# An antibody Fv against a VRR-NUC domain-containing protein

The target was a VRR-NUC domain-containing protein: METAFLGQVLELAAIYGWQAAHFRPALTGRGWRTPVQGSLGKGWPDLVLIRGTRLIFVELKASKGKLHPDQERVLNLLGQAAEIHVWFPADFDRIVETLR

The starting Fv, numbered sequentially along each chain, was: VH: QVQLVQSGAEVKKPGSSVKVSCKASGYTFSGFNIHWVRQAPGQGLEWIGVILLLVGIAAYNQKFKGRATITADKSTSTAYMELSSLRSEDTAVYYCARTSFDEELGVFYMGVWGQGTLVTVSS VL: QIQLTQSPSSLSASVGDRVTITCSASSSVSSVYWYQQKPGKAPKAWIYKTSNLESGVPSRFSGSGSGTDYTLTISSLQPEDFATYYCQQFSEGQLTFGGGTKVEIK

Predicted complex (target, then binder):
């Protein structure tokens, strides 16, 4: 579900001219983690999307997924300077509107 | 087994329209997107457009805007490409192709192709 | 939209030869994708994201490049490598192909 959702979001973003960076977990010395260091590393979002002057940070969630407190903290900080979203598969119509 | 089976060859007159079908099997149809690509005799590949099946939105090569219409019927797992106002230079093999997604690299590409449909436009 | 220029448009080489095909973009792209097409057949995905071989592609094939300049290399040409090879990119909502490179075995 999340893999298919990620692929659909990435293809939609490409269609509308966005460039994307996807941060995925990797095996580290402390187990599976997103390999981002520093005070924002824990809870760092899944995607960064850039088109022109728009910069969007996105956390992708499975249909029944929950936003972890660390993720919420990081998104709140990013939201002070950039557009942030938490997207579930059910949000796809809104995702289209956002990326159009 | 993922498979795309296209409709048979067509002969059309200039000024008419053609609608090519692409029936998908072996996967969840709405979970992947369908591209359309054509190839004139002896020529290279040319992208027509793509349909994003989850939401039914199509995007097009600027060259074909206004003439190409890409649709899908989820109940029959079939994608369609219609090209209107046909000219002799529209004679080509028309391919549908489903996206493949590499999760590790976060990329998509045209990984599964239909067999092609020859459309001949002649007077 | 970004144009991809493939070079050469065709070539003939002997079995065992090293073959290099180039794909030049009119402006910088993040990666290219390569497709193999044999006469009368649909294209097949061959190399994705510049350097990753599709399942079943022999290890004699490789891809490299960045920015505007990309290559597909066959280290030791085999008879079954007779085909036309197309590069492809997708940026700014537009997908474009190179003109193709036809590889013929002497």

All structures and binding outcomes were estimated computationally, and none was measured.

## CDR-H3 and its neighbours along the target's first helix

The first variant carried H:T99->V/H:F101->V (H: and L: mark the binder's heavy and light chains, and target residues have no prefix). H:T99 had rested against E11, and H:F101 had covered T3, L6, G7 and L10. Once these edits were made, the predicted interaction was undermined. The valines only grazed E11 and G7, respectively, although H:N33 gained a hydrogen bond to Q8. Valine was probably too short to replace a ring lying over the surface that glycine leaves exposed. The parent sequence, meaning the best design so far, stayed unchanged.

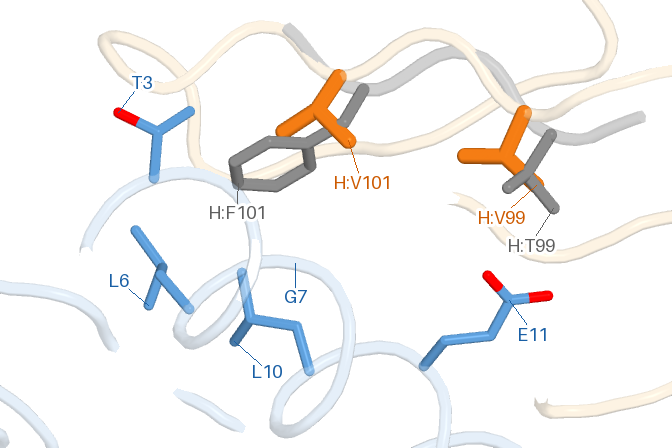
H:T99->V/H:F101->V beside T3, L6, G7, L10 and E11, with old side chains gray, new ones orange and target residues blue. In every panel, a dashed line is a polar contact in that particular model; the description keeps to bonds found in a majority of the models.

In H:E104->Q/H:F108->H, the original glutamate had held R24 through a salt bridge and a backbone hydrogen bond, while the phenylalanine had lain against L10, E11 and A14. When this pair was applied, computed binding went down. The variant could not be placed reliably on the target. Either the lost charge or the more polar ring could have been responsible.

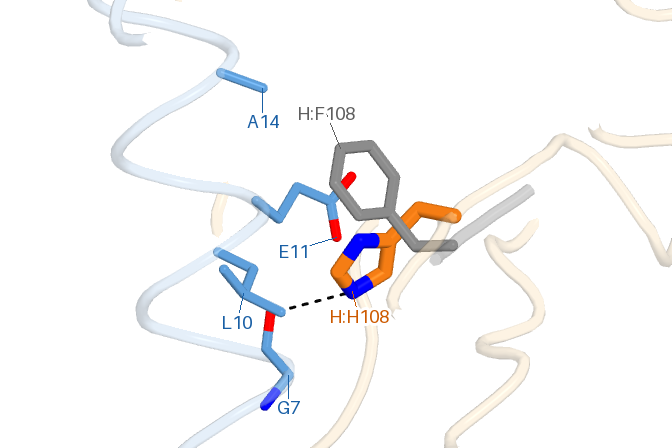
H:F108->H near G7, L10, E11 and A14.

H:I57->V/H:F108->W/L:F90->Y altered the hydrophobic contacts of H:I57 with V96, H:F108 with L10, E11 and A14, and L:F90 with A14 and I15. Relative to the parent sequence, these edits were predicted to strongly disfavor complex formation. No dependable binding geometry emerged. The enlarged rings may have crowded each other around A14, but their effects were not separated from the shortening at H:57.

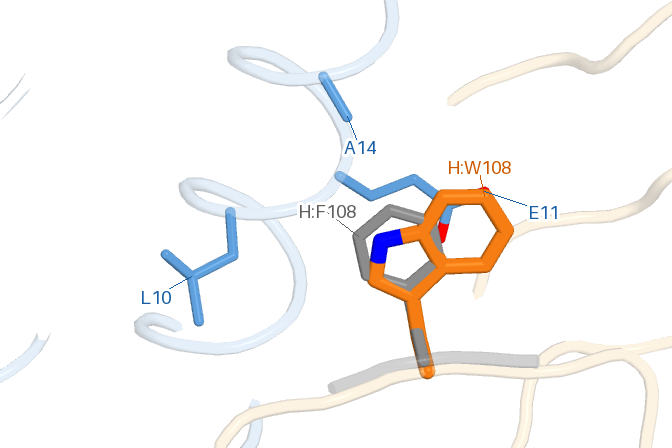
H:F108->W beside L10, E11 and A14.

Before H:E103->L/H:E104->S/L:F90->Y, H:E103 had touched and hydrogen-bonded to T3, H:E104 had paired with R24, and L:F90 had covered A14 and I15. With these edits, the binder was expected to grip the target far worse. Its placement was uncertain. Leucine cannot form a side-chain hydrogen bond, which offered one explanation, and the tyrosine shared with the previous variant offered another.

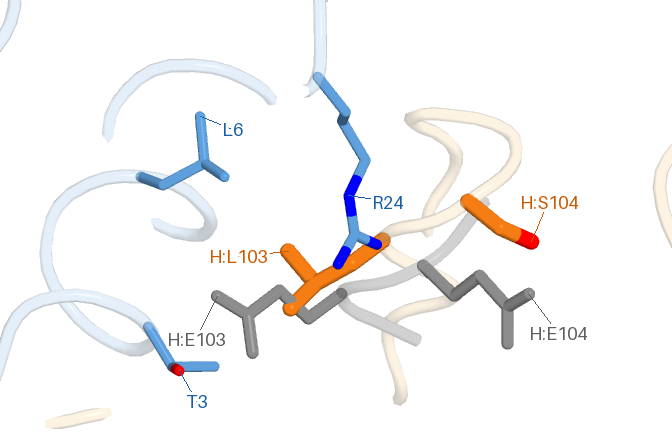
H:E103->L/H:E104->S near T3, L6 and R24.

The variant H:I57->L/H:E104->T changed the isoleucine on V96 and the glutamate paired with R24. The computed effect on binding was about neutral, and the parent sequence was retained. H:L57 lay against Y16 instead, while H:T104 kept the backbone hydrogen bond to R24 without the salt bridge. H:T99 also lost its packing with E11. The salt bridge therefore seemed dispensable, unless the new leucine contact compensated for it.

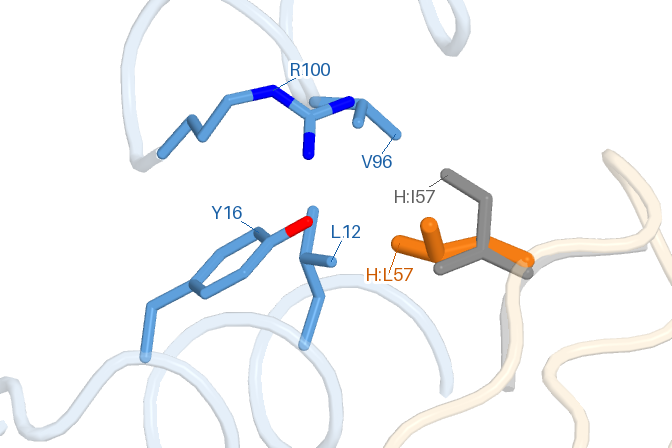
H:I57->L among L12, Y16, V96 and R100.

## CDR-L3 at A14 and CDR-H2 at F92

H:F101->V/L:G93->P replaced the ring over T3, L6, G7 and L10, along with a glycine whose backbone had hydrogen-bonded to that of A14. The prediction flagged a possible large loss of affinity. It gave no trustworthy arrangement of the complex. Proline lacks an amide hydrogen and restricts the backbone, so it may have disrupted that bond, compounding the removal of the ring.

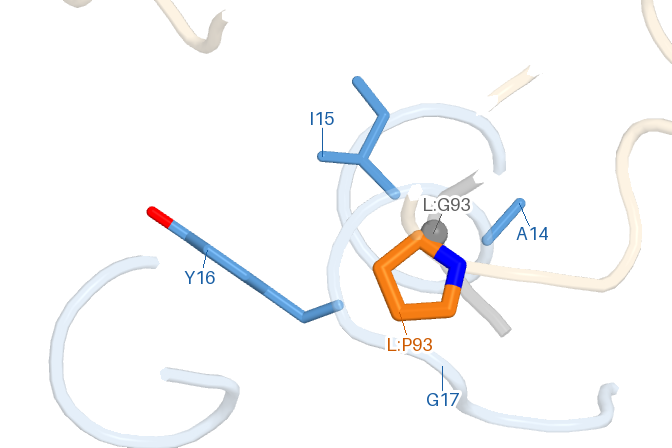
L:G93->P beside A14, I15, Y16 and G17.

The single edit H:L54->D replaced a leucine lying against Q8 and F92. Once it was made, the modelled interaction was severely undermined. The new contacts could not be established. A short, charged side chain was probably costly to strip of water beside F92 and offered little nonpolar surface in return.

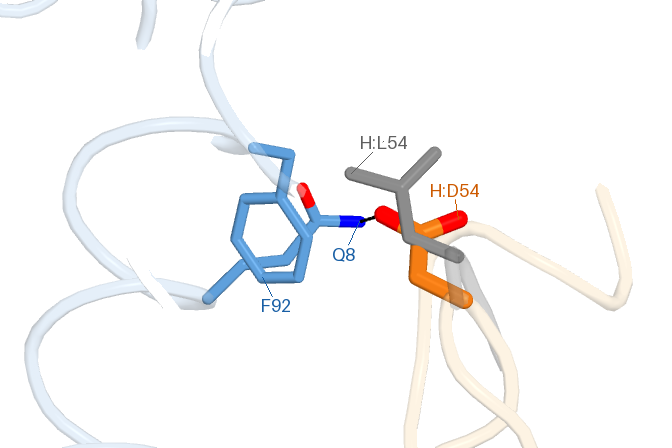
H:L54->D near Q8 and F92.

L:F90->G removed the side chain that had covered A14 and I15. When it was applied, predicted binding went down, and the starting design remained the parent sequence. No well-defined complex was available to show why. Glycine may have loosened CDR-L3, so the result did not establish a need for the ring itself.

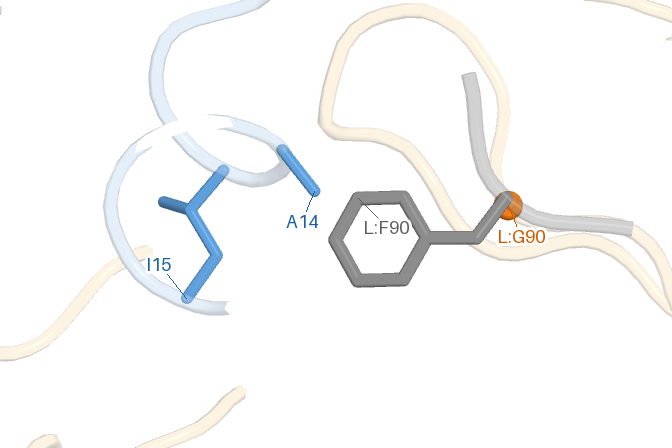
L:F90->G beside A14 and I15.

H:V55->F enlarged a residue that had touched F92 and V96. Relative to the parent sequence, the edit seemed to favor complex formation in the model, and it was carried forward. The ring reached Q8, V9, L12, F92, I95 and V96, probably filling a largely hydrophobic groove between the helices better than valine had. Nearby, H:L54 shifted from F92 to F5 and H:I57 from V96 to Y16, while H:T99 lost its packing with E11.

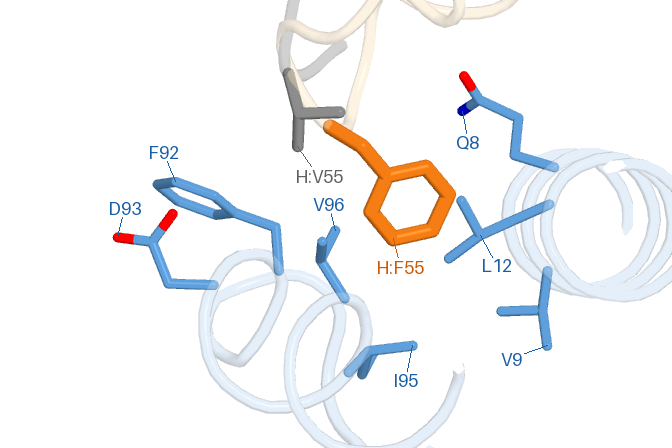
H:V55->F among Q8, V9, L12, F92, D93, I95 and V96.

## The helix face from A4 to I15

In H:L53->S/H:F108->L, the old leucine had only brushed Q8, and the phenylalanine had rested on E11 and A14. With these edits, the binder was predicted to grip worse. H:S53 remained marginal, H:L108 kept E11 but lost A14, and H:I57 moved back from Y16 to V96. Reduced coverage of A14 was a plausible cause, though serine might also have altered CDR-H2.

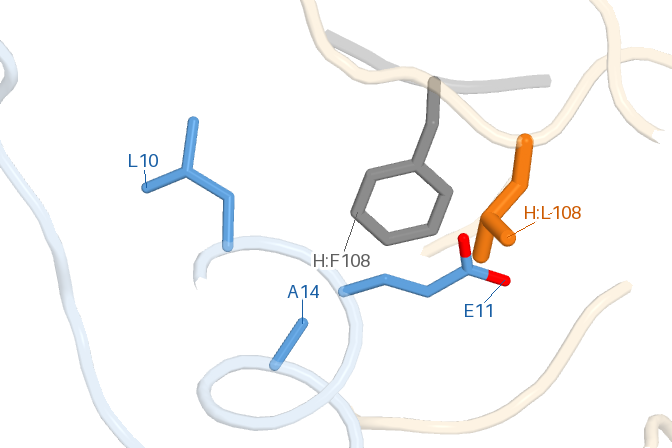
H:F108->L near L10, E11 and A14.

H:G31->D/H:E104->D/L:F90->N changed a glycine skimming A4 and Q8, the glutamate paired with R24, and the ring on A14 and I15. The computed effect on binding was positive, and this variant became the parent sequence. H:D31 packed against A4 and made a backbone hydrogen bond to Q8, H:D104 kept the salt bridge, and L:N90 had no persistent target contact. H:I57, H:T99 and H:F108 regained V96, E11 and L10, respectively, while H:A59 drew back from I15. The loops may have settled better along the helix, but no edit could be credited alone.

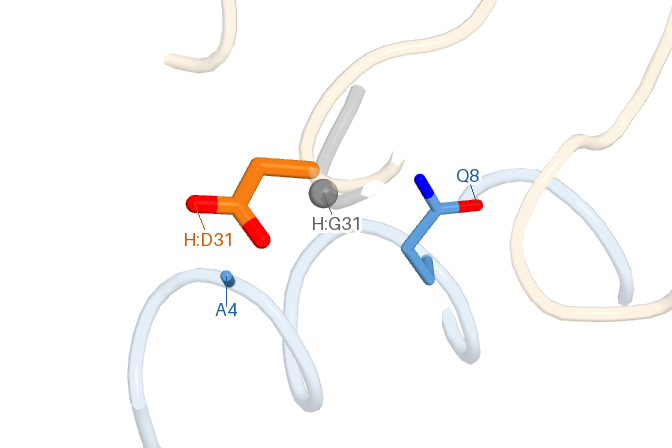
H:G31->D beside A4 and Q8.

Before H:S30->E/H:A59->V, the serine's backbone had hydrogen-bonded to Q8, and the alanine had scarcely reached I15. The prediction flagged the pair as possibly neutral for affinity, and it was not kept. H:E30 preserved the bond, as suits a backbone contact. H:V59 met I15 and Y16, but H:L52 lost I15 and H:F108 lost L10, so the packing changes may have cancelled.

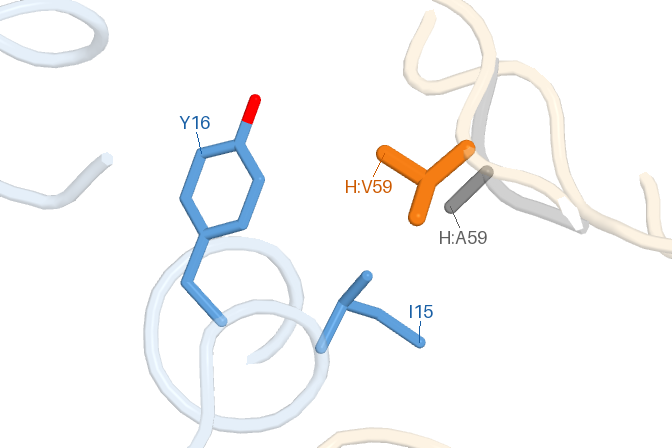
H:A59->V near I15 and Y16.

## The groove between the helices and the CDR-H3 flank

H:L52->F/H:F55->N replaced a leucine on E11, L12 and I15, and the ring contacting Q8, V9, L12, F92, I95 and V96. Once these edits were made, the predicted interaction was strengthened, and both were carried forward. H:F52 kept the leucine's partners and added F92, while H:N55 touched F92 and hydrogen-bonded to D93. Among other shifts, framework residue H:W47 reached I15, and the H:L54 backbone replaced H:N33 as a hydrogen-bond partner of Q8. The new ring apparently took over part of the hydrophobic role, allowing a polar contact at H:55.

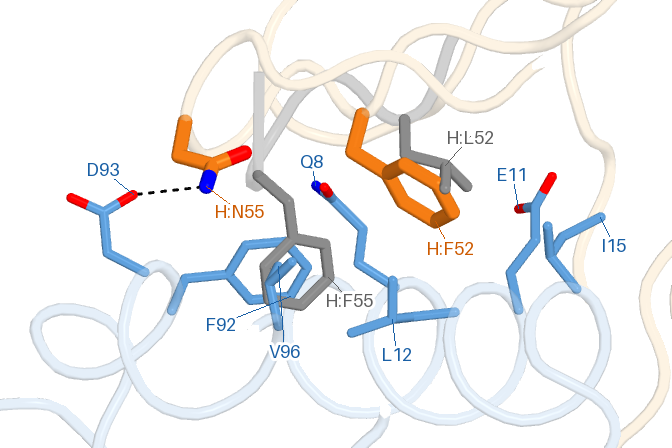
H:L52->F/H:F55->N among Q8, E11, L12, I15, F92, D93 and V96.

In H:S30->F/H:G106->R, the serine had bound Q8 through its backbone, and the glycine had lain just within reach of L10. When the pair was applied, modelled binding went down. H:F30 retained the backbone bond. H:R106 touched L6 and hydrogen-bonded to the target's H22, but brought its positive charge close to R24. That repulsion may have outweighed the added contacts, although a cost from H:F30 was not excluded.

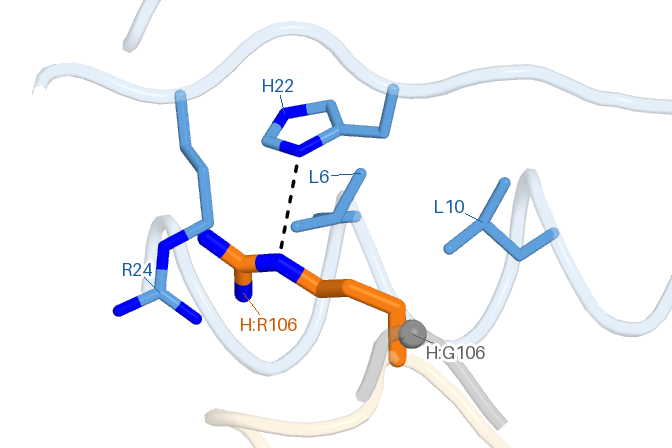
H:G106->R near target residues L6, L10, H22 and R24.

H:F52->W/L:S91->H changed the ring on E11, L12, I15 and F92, and a serine with a backbone hydrogen bond to Q19. Relative to the parent sequence, the pair was computed to disfavor complex formation. Tryptophan kept those partners and bonded to the Q8 backbone, but L:H91 hardly met Q19. The backbone bonds from H:L54 to Q8 and H:D104 to R24 also disappeared, suggesting that added bulk had displaced the loops.

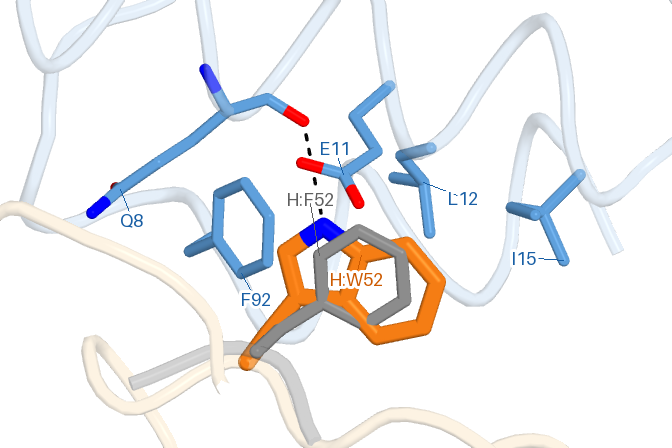
H:F52->W among Q8, E11, L12, I15 and F92.

The variant H:L53->H/H:F108->T altered the leucine at the fringe of Q8 and the ring over E11 and A14. With these edits, the expected grip on the target was worse. H:H53 remained peripheral, and H:T108 reached only E11. H:N33 lost its packing with Q8 and E11, and H:L54 its backbone bond to Q8. As with leucine, a smaller residue at H:108 probably covered the helix less well, though H:53 had again changed too.

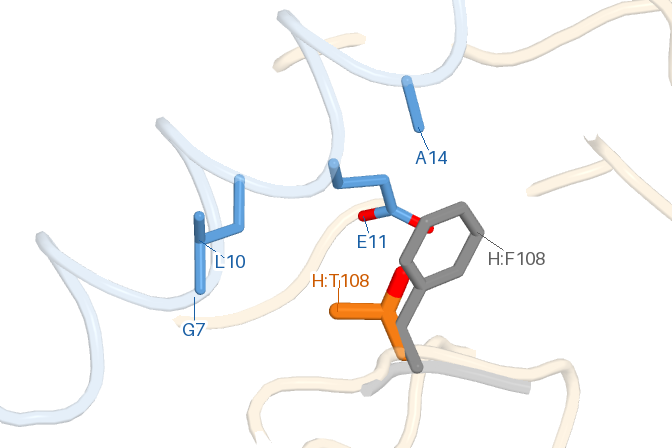
H:F108->T beside G7, L10, E11 and A14.

H:D31->G/H:F52->L/H:N55->F restored earlier residues. The aspartate had contacted A4 and Q8, the phenylalanine E11, L12, I15 and F92, and the asparagine F92 and D93. The predicted effect on binding was negative, so the parent sequence stood. H:F55 recovered its broad packing but offered no bond to D93, H:L52 reached only E11 and L12, and H:G31 kept the Q8 bond without A4. H:L54 also lost F92, and L:L95 lost I15. One well-buried ring apparently could not offset these scattered losses.

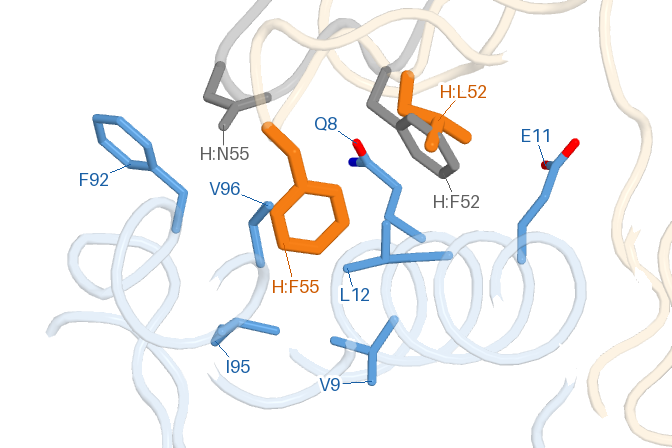
H:F52->L/H:N55->F among Q8, V9, E11, L12, F92, I95 and V96.

In H:L54->R/H:I57->D, the leucine had touched F5 and F92 and bound Q8 through its backbone, while the isoleucine had rested on V96. The prediction flagged a possible affinity gain, and both edits were kept. H:R54 lay along F5, Q8 and F92 and hydrogen-bonded to Q8. H:D57 retained V96 and formed a salt bridge with R100, despite the like charge of nearby D93. H:F52 and H:A59 gained Y16, while H:F52 lost packing with E11 and H:N33 with Q8. Arginine's long chain probably supplied packing that aspartate at H:54 could not, though its contribution was not separated from that of the salt bridge.

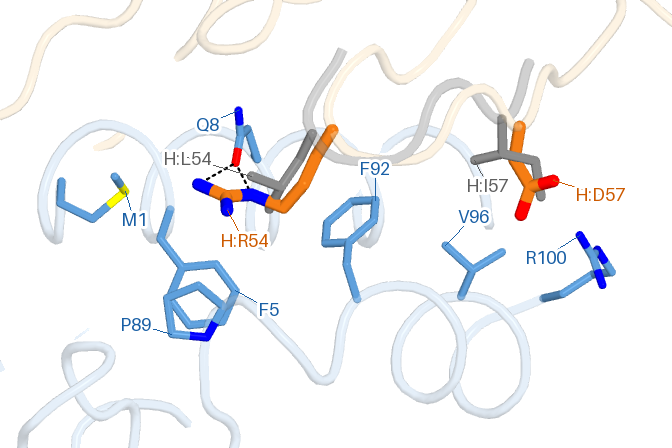
H:L54->R/H:I57->D near F5, Q8, F92, V96 and R100.

## The interface as a whole

The best design overall was: VH: QVQLVQSGAEVKKPGSSVKVSCKASGYTFSDFNIHWVRQAPGQGLEWIGVIFLRNGDAAYNQKFKGRATITADKSTSTAYMELSSLRSEDTAVYYCARTSFDEDLGVFYMGVWGQGTLVTVSS VL: QIQLTQSPSSLSASVGDRVTITCSASSSVSSVYWYQQKPGKAPKAWIYKTSNLESGVPSRFSGSGSGTDYTLTISSLQPEDFATYYCQQNSEGQLTFGGGTKVEIK

It carried H:G31->D/H:L52->F/H:L54->R/H:V55->N/H:I57->D/H:E104->D/L:F90->N. It was predicted to bind far better than the starting Fv, and its interface was modelled with confidence.

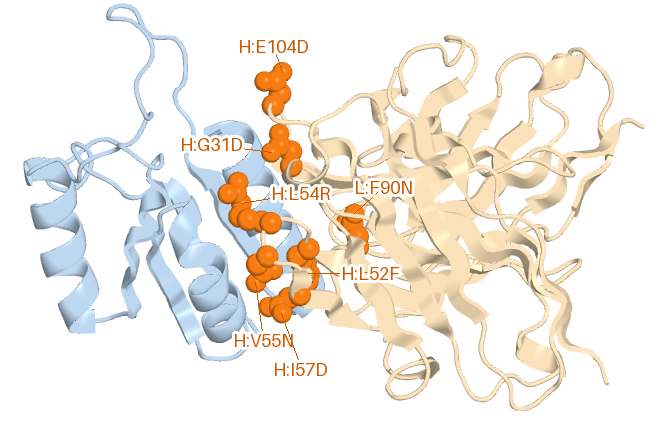
The whole final complex, with the target pale blue, the binder pale orange and side chains that differ from the start as orange spheres.

Along the first helix, the predictions favored phenylalanine at H:101, over L6, G7 and L10, and at H:108, over E11 and A14. Every variant replacing either fared worse, though always with accompanying edits. Hydrogen bonds surrounded these rings, linking H:N33, H:H35 and H:T99 to E11, H:E103 to T3, the CDR-H1 backbone to Q8, and CDR-L3 to Q19. Aspartate suited H:31 and H:104, although the R24 salt bridge appeared optional.

Between the helices, the predictions favored a CDR-H2 phenylalanine reaching L12 and F92, preferably at H:52 with asparagine at H:55 facing D93. They also favored a side chain with substantial nonpolar length at H:54, with the best result from arginine there and aspartate at H:57 facing R100.

The clearest things to avoid were aspartate at H:54 and glycine at L:90, each unfavorable alone, although L:90 accepted asparagine. Combined edits argued more tentatively against tryptophan at H:52 or H:108, tyrosine at L:90, proline at L:93, and a positive charge at H:106 beside R24.